# Nanobody substitutions at a basic surface of TsaE

The surface this nanobody covers is an arginine-rich helix with an exposed phenylalanine at its end, flanked by loops and the tip of another helix. It belongs to the tRNA threonylcarbamoyladenosine biosynthesis protein TsaE from the Patescibacteria group.

Target: MSDMASVSKISRSKKETEEIARGFLRRVLFSRIRKRAIVVGLSGELSAGKTAFVQAVGKLLRIKRKMPSPTFVIIRRYPLQGEPIENLFHLDAYRLKSGQELLYLGWREIIKNPKNLVLLEWPERVAKVMPKSHHQIEISHIEKGRRGFKIKYV

Starting nanobody: QVQLVESGGGLVQAGGSLRLSCAASGSTVSNLDIGWYRQAPGKQREVVATSTRDGITGYADSVKGRFTISRDNDKNTVDLQMNNLKPEDTADYYCRAYEDYVIPGSPSYWGQGTQVTVSS

Backbone model:
Amino acid sequence: MSDMASVSKISRSKKETEEIARGFLRRVLFSRIRKRAIVVGLSGELSAGKTAFVQAVGKLLRIKRKMPSPTFVIIRRYPLQGEPIENLFHLDAYRLKSGQELLYLGWREIIKNPKNLVLLEWPERVAKVMPKSHHQIEISHIEKGRRGFKIKYV
Amino acid sequence: QVQLVESGGGLVQAGGSLRLSCAASGSTVSNLDIGWYRQAPGKQREVVATSTRDGITGYADSVKGRFTISRDNDKNTVDLQMNNLKPEDTADYYCRAYEDYVIPGSPSYWGQGTQVTVSS
Repeated sequence: MSDMASVSKISRSKKETEEIARGFLRRVLFSRIRKRAIVVGLSGELSAGKTAFVQAVGKLLRIKRKMPSPTFVIIRRYPLQGEPIENLFHLDAYRLKSGQELLYLGWREIIKNPKNLVLLEWPERVAKVMPKSHHQIEISHIEKGRRGFKIKYV
Repeated sequence: QVQLVESGGGLVQAGGSLRLSCAASGSTVSNLDIGWYRQAPGKQREVVATSTRDGITGYADSVKGRFTISRDNDKNTVDLQMNNLKPEDTADYYCRAYEDYVIPGSPSYWGQGTQVTVSS
């Protein structure tokens, strides 16, 4: 049995979370030649740090706007300046009952565009419409404010 | 400030091999994300192989299994070993270095290119 392209990391601080995010982005943005969006499912318990990870990604990508959780609006789009990615989409499927609701919001157009990076919280709520091949980051709370990151690349 | 010079191009028969080298100055390759690109006459420049400073590599489908990107910190180069060359590999080959690929607008630099011609 092989667990290829799976990496576990522990973060003890906001800065360490940023370094985890930087390594992740470098791996998925540069080393891949893409025909579709980069889609990342973020799983973990409520308050495990999913939104904080998205905010770390946003900081690295020079997003100046506040990046609140999109739990109620479902989708937030952040335009980016330059290559290789033109948009960051931050989605939160927590309140969705099925992938059908996500389809109504233009999900298929979002995921077919290779200039998009998609960070989707609660991917299990929309599993049927997730791309067959997508990255997964499982985030967990560990004692003393530490956070575990289990990253499965595709 | 970063400058790149490609070398190793030339004329080779189909099935042959060439090794391209991208020599950097003004920074060490360990601080750069570097990719090899190619442009055939009348076509758009396309990525061929990539190497992150962390050692993660990527390849275009058309070259996977035949080309290998590697780093040599002692020579400050990023090399592209090209095996089993085909006429379709005929192109100008360029290296490009990024100071930080993740950061939008981060500086990047192109080399002057080296020509590869694969005869049938």

All structures here are models, and every statement about binding is a prediction drawn from them, not a measurement. Numbering is sequential along each chain, with no antibody scheme applied. Substitutions are always in the binder, and each mutant is compared with the parent sequence, meaning the best design so far.

## D33L + G58Q

D33 in CDR1 forms a salt bridge with target R26 and packs against it and F30, while G58 in CDR2 grazes target S31. With D33L + G58Q, predicted binding comes out far weaker than for the parent sequence. No reliable pose emerges. Losing the charge pair or crowding position 58 could each be responsible.

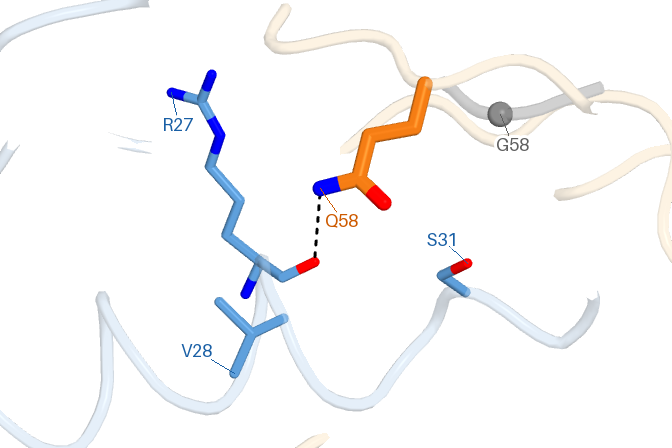
G58Q near target R27, V28 and S31, with the old side chain gray, the new one orange and target residues blue. Each close-up shows one of several predicted models, with close polar atoms joined by dashes; the text follows the consensus of the predictions, so the two can differ.

## G35Y + D54E

G35 in CDR1 only brushes target F30, and D54 in CDR2 pairs with target R26. Bearing these substitutions, the binder is predicted to bind more strongly, and it becomes the parent sequence. Y35 hydrogen-bonds to the F30 backbone and packs against target R32, while E54 keeps the salt bridge and adds packing on R26. Some packing by binder D33, T52 and Y98 is lost. The tyrosine plausibly fills empty space, though either substitution may contribute.

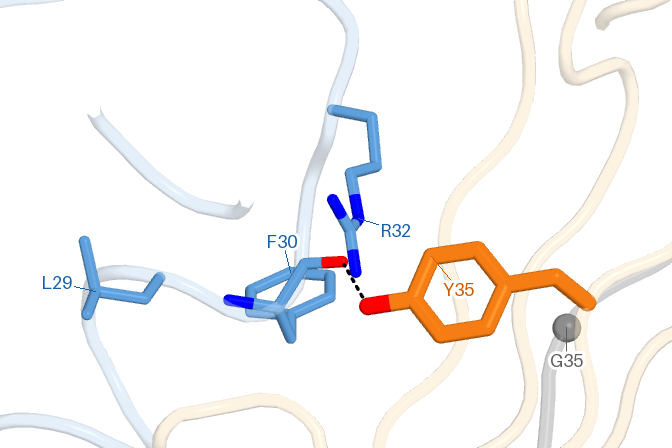
G35Y with target L29, F30 and R32.

## G58M + P104Y

G58 now lies at the edge of target F30, and P104 in CDR3 rests on target L61. The predicted effect is strongly unfavorable for binding. The model cannot place the binder confidently. Both replacements add bulk, and removing proline may also loosen CDR3.

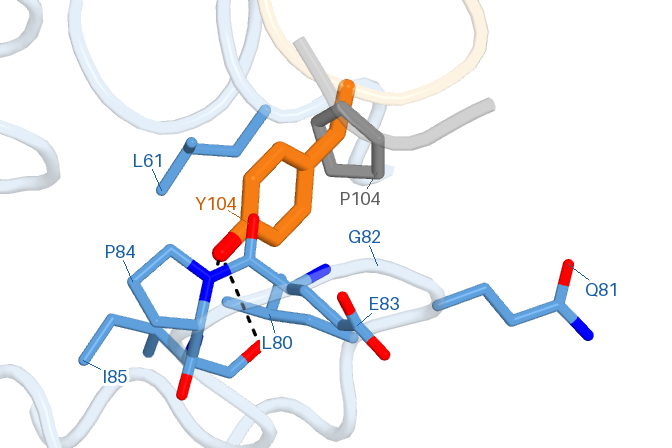
P104Y with target L61 and the L80 to I85 loop.

## D100H + I103V

In CDR3, D100 forms salt bridges with target R22 and R26, and I103 leans on target R62. In this mutant, predicted recognition of the target is much poorer than in the parent sequence. There is no dependable pose. Histidine cannot offer the arginines a negative charge, making it the likelier cause.

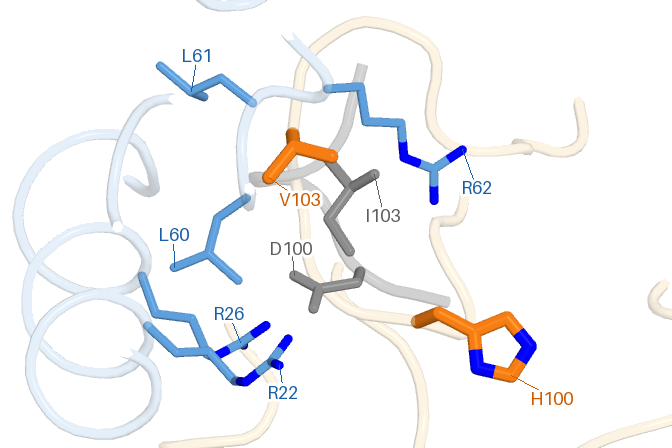
D100H and I103V with target R22, R26 and R62.

## D33I + T52F

D33 pairs with target R26, and T52 in CDR2 packs against target F30. Introduced together, these substitutions severely compromise the predicted affinity. The binder finds no convincing position. Again the acid at 33 is gone, although phenylalanine may also be too large for a threonine's place.

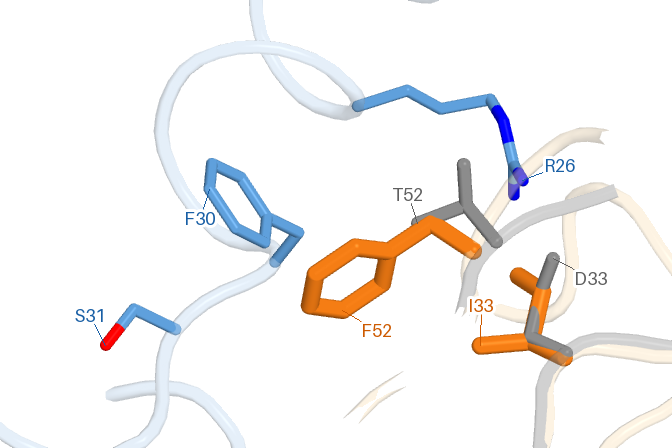
D33I and T52F, overlaid on the parent sequence's pose, with target R26, F30 and S31.

## R53K + G58S

R53 in CDR2 lies against target R26 despite their like charges, and G58 skims target F30. The prediction for this pair is reduced affinity. K53 keeps both the packing and the like-charge approach, while S58 gains contact with F30. These contacts do not explain the decline.

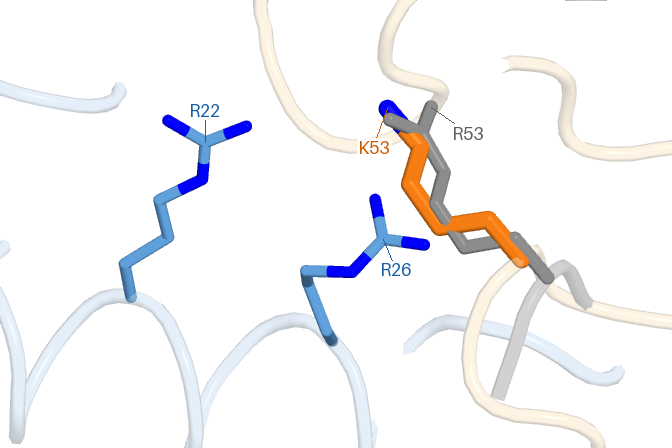
R53K with target R22 and R26.

## D33W + Y101F

D33 holds its salt bridge to target R26. Y101 in CDR3 hydrogen-bonds to that residue's backbone and packs on target R26, L29 and F30. With D33W + Y101F, computed binding comes out far weaker. No trustworthy pose remains. Removing both the carboxylate and the hydroxyl probably strips R26 of polar partners, and tryptophan adds considerable bulk.

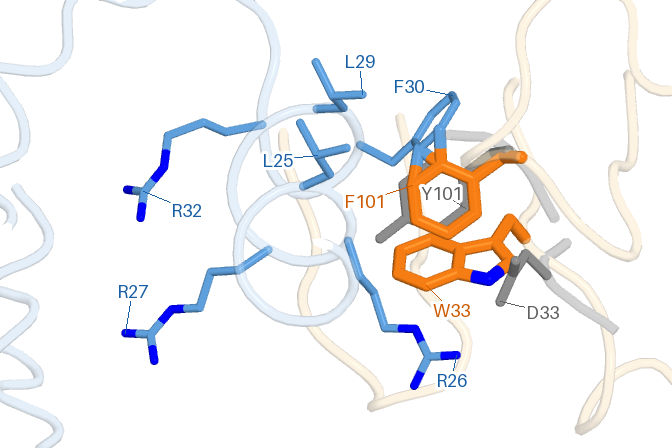
D33W and Y101F with target R26, L29, F30 and R32.

## I56L + I103V

I56 in CDR2 packs on target R27 and F30, and I103 on target R62. Bearing these substitutions, the binder is expected to bind more strongly, and both pass into the parent sequence. L56 and V103 keep the same partners, so a subtle improvement in shape is the most we can infer. Valine's acceptance here points further to D100H as the cause of the D100H + I103V result.

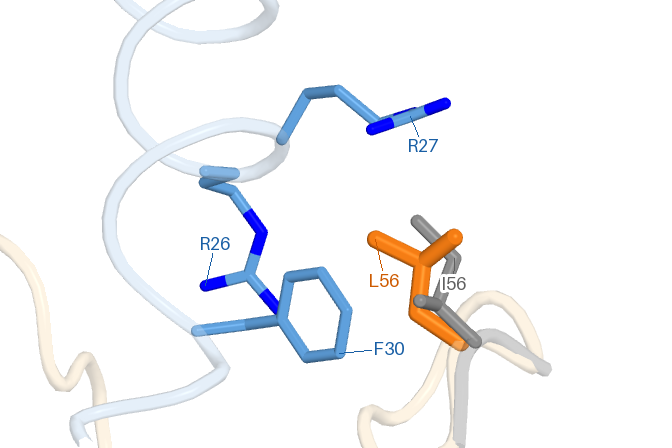
I56L with target R26, R27 and F30.

## V103R + P104N

V103 and P104 sit against target R62 and L61, respectively. The modelled effect on binding is highly unfavorable. N104 hydrogen-bonds to the backbone of target Q81 and I85 but leaves L61, and R103 brings positive charge close to target R22 and R62. Repulsion and lost nonpolar packing probably outweigh the new hydrogen bonds.

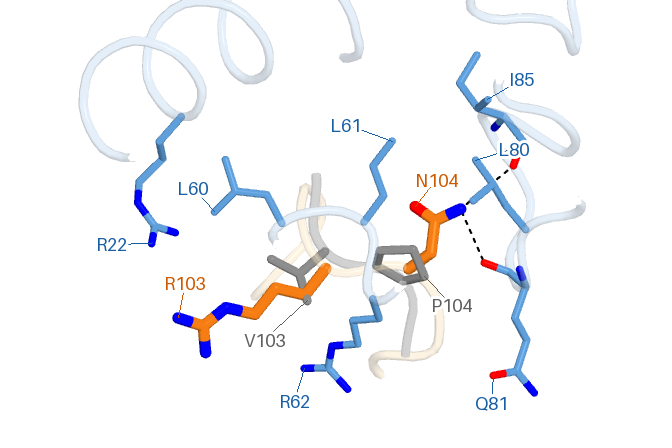
V103R and P104N with target R22, L61, R62, Q81 and I85.

## Y35G + L56G

Y35 hydrogen-bonds to the backbone of target F30 and packs on F30 and R32, while L56 covers target R27 and F30. In this mutant, predicted recognition is far poorer. The glycines make only glancing contact, and binder Y98 loses its hold on R32. Binder D33, T50 and T52 gain contacts, but apparently cannot replace the side chains around F30.

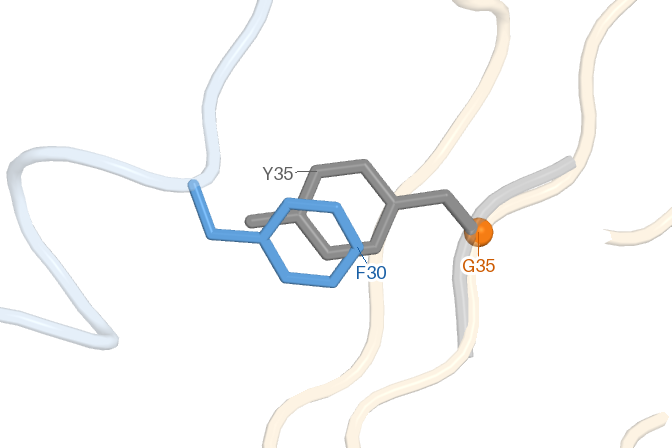
Y35G with target F30, the old binder overlaid on the new pose.

## D33G + Y35A + T50S

D33 pairs with target R26, Y35 engages target F30 and R32, and T50 in CDR2 lightly touches F30. Together, the substitutions leave predicted affinity badly compromised. G33 and A35 make no lasting contact, S50 only skims the target, and binder Y98 loses hydrogen bonds to target R32 and E83. The shorter side chains seem to hollow out the interface.

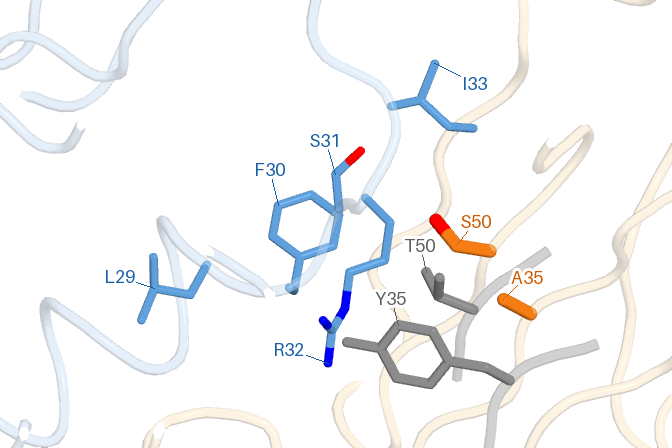
Y35A and T50S with target L29 through I33.

## R53E + P104V

R53 sits near the like-charged target R26, and P104 contacts target L61. This combination is predicted to reduce affinity. Yet E53 forms a salt bridge with target R22, and V104 packs on L61 and R62, with backbone hydrogen bonds to target L60 and R62. Binder V103 loses its contact with R62, so a shifted, less rigid CDR3 may cost more than the new interactions return.

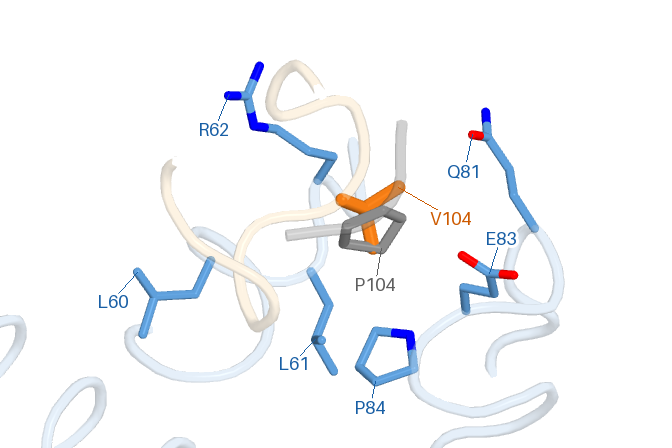
P104V with target L60, L61 and R62.

## T50Y + D100Q

T50 grazes target F30, and D100 bridges target R22 and R26. With T50Y + D100Q, predicted binding comes out much weaker. The complex cannot be modelled with confidence. Glutamine can hydrogen-bond but lacks the charge that suits these arginines, and tyrosine may overfill the space beside F30.

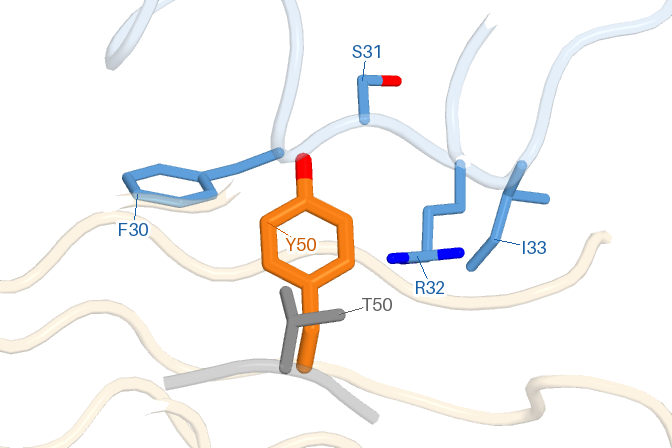
T50Y with target F30, S31, R32 and I33.

## D33Y + T52Y + L56I

D33 pairs with target R26, while T52 and L56 flank target F30, with L56 also reaching R27. Bearing these substitutions, the binder is predicted to bind far less strongly. No credible pose is found. Isoleucine at 56 was accommodated earlier, so suspicion falls on the lost acid and the bulky tyrosines.

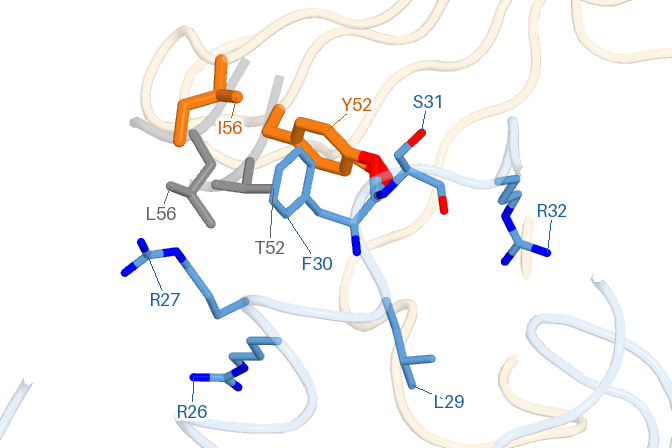
T52Y and L56I with target R26, R27 and F30.

## Y98N + V102W

In CDR3, Y98 packs on target R32 and hydrogen-bonds to R32 and E83, while V102 nestles against target L25, R26 and L29. The predicted effect is sharply unfavorable. The binder's placement becomes uncertain. Asparagine probably lacks tyrosine's reach, and tryptophan may not fit against the helix.

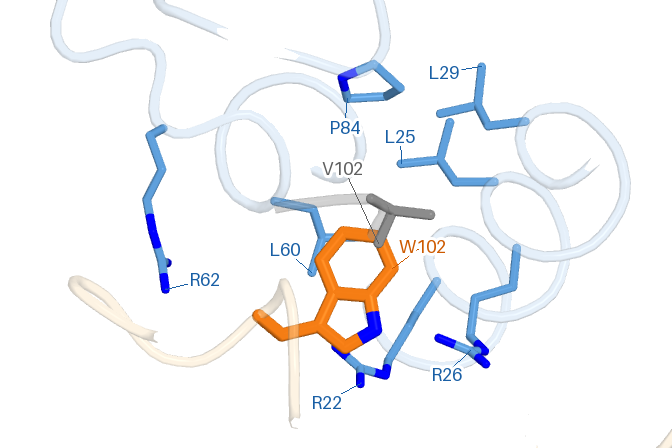
V102W, overlaid on the parent sequence's pose, with target L25, R26 and L29.

## T50S + R96N

T50 brushes target F30. R96 in CDR3 forms a salt bridge with target E83, although it also lies near target R32. In this mutant, modelled recognition is much poorer. S50 keeps a marginal contact, N96 makes no steady one, and binder V102 slips off target L29. The salt bridge may be worth more than the repulsion costs, though T50S could share the blame.

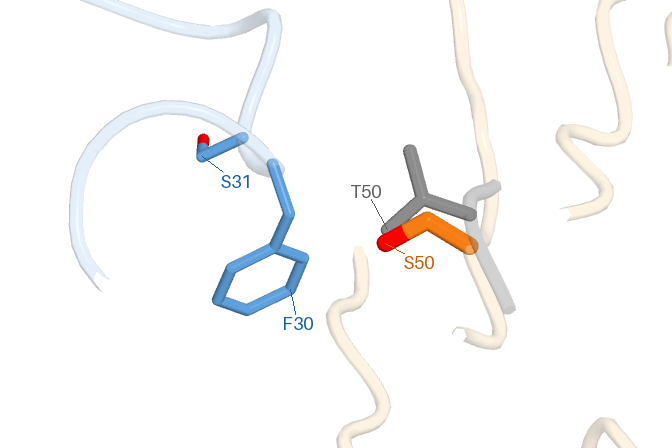
T50S with target F30 and S31.

## R53L + V103L

R53 lies near target R26, and V103 packs on target R62. With these substitutions, predicted affinity is roughly conserved, and the parent sequence stays. L53 removes the like charge but hardly reaches R26, while L103 still meets R62. CDR3 gains contacts with target L80, Q81 and E83, but binder D100 loses its bridge to R26. Gains and losses may cancel.

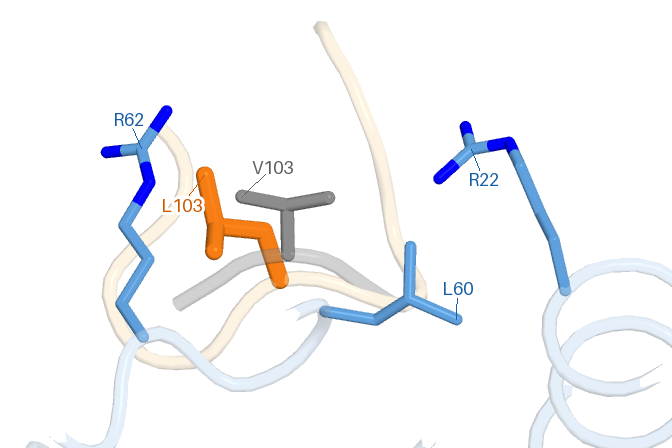
V103L with target R22, L60 and R62.

## G58S + V102I + G105N

G58 skims target F30, V102 packs on target L25, R26 and L29, and G105 in CDR3 grazes target Q81. The combination is predicted to enhance affinity, and all its substitutions are kept. S58 packs on target F30 and S31, and I102 extends to target R22. N105 packs on Q81 and makes a backbone hydrogen bond with target E83. Modest enlargement seems to fill gaps, outweighing the lost links from binder Y98 to E83 and D100 to R26. G58S also appeared in a weaker mutant, so its own share is unclear.

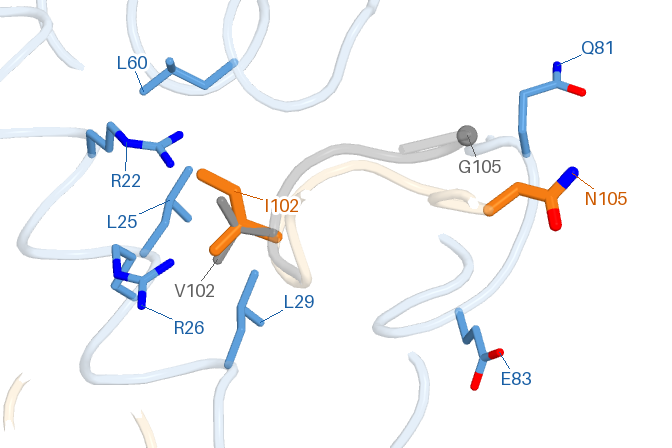
V102I and G105N with target R22, L25, R26, L29, Q81 and E83.

## The resulting design

The best design carries G35Y + D54E + I56L + G58S + V102I + I103V + G105N. Its interface is modelled confidently, and it is predicted to bind far better than the starting nanobody.

Final nanobody: QVQLVESGGGLVQAGGSLRLSCAASGSTVSNLDIYWYRQAPGKQREVVATSTREGLTSYADSVKGRFTISRDNDKNTVDLQMNNLKPEDTADYYCRAYEDYIVPNSPSYWGQGTQVTVSS

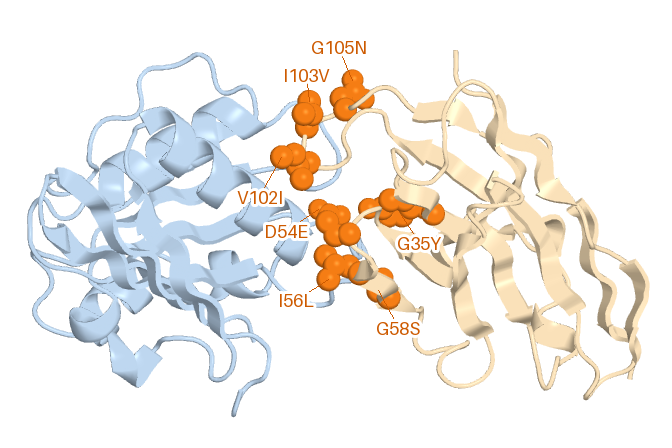
The final complex, with the target pale blue, the binder pale orange and side chains that differ from the start as orange spheres.

## What this target wants from a binder

The predictions favor acids facing the helix arginines: binder D33 and E54 for target R26, and D100 for target R22. Every mutant replacing D33 or D100 fares far worse, although each carries other substitutions too.

Around target F30, they favor tyrosines at binder positions 35 and 101, which combine packing with hydrogen bonds to the target backbone. Leucine at 56 and small side chains at 50, 52 and 58 complete this site. Binder Y98 and R96 engage target R32 and E83, respectively.

Along the rest of CDR3, the models prefer medium aliphatic residues at 102 and 103, against the helix and target R62. Proline at 104 rests on target L61, and asparagine at 105 suits the loop around target Q81.

The predictions argue against removing the acids, forcing bulky groups into positions 50, 52, 58 or 102, shrinking Y35, replacing P104, or adding positive charge near target R22 and R62. Because the substitutions are always tested in combination, these preferences remain inferences.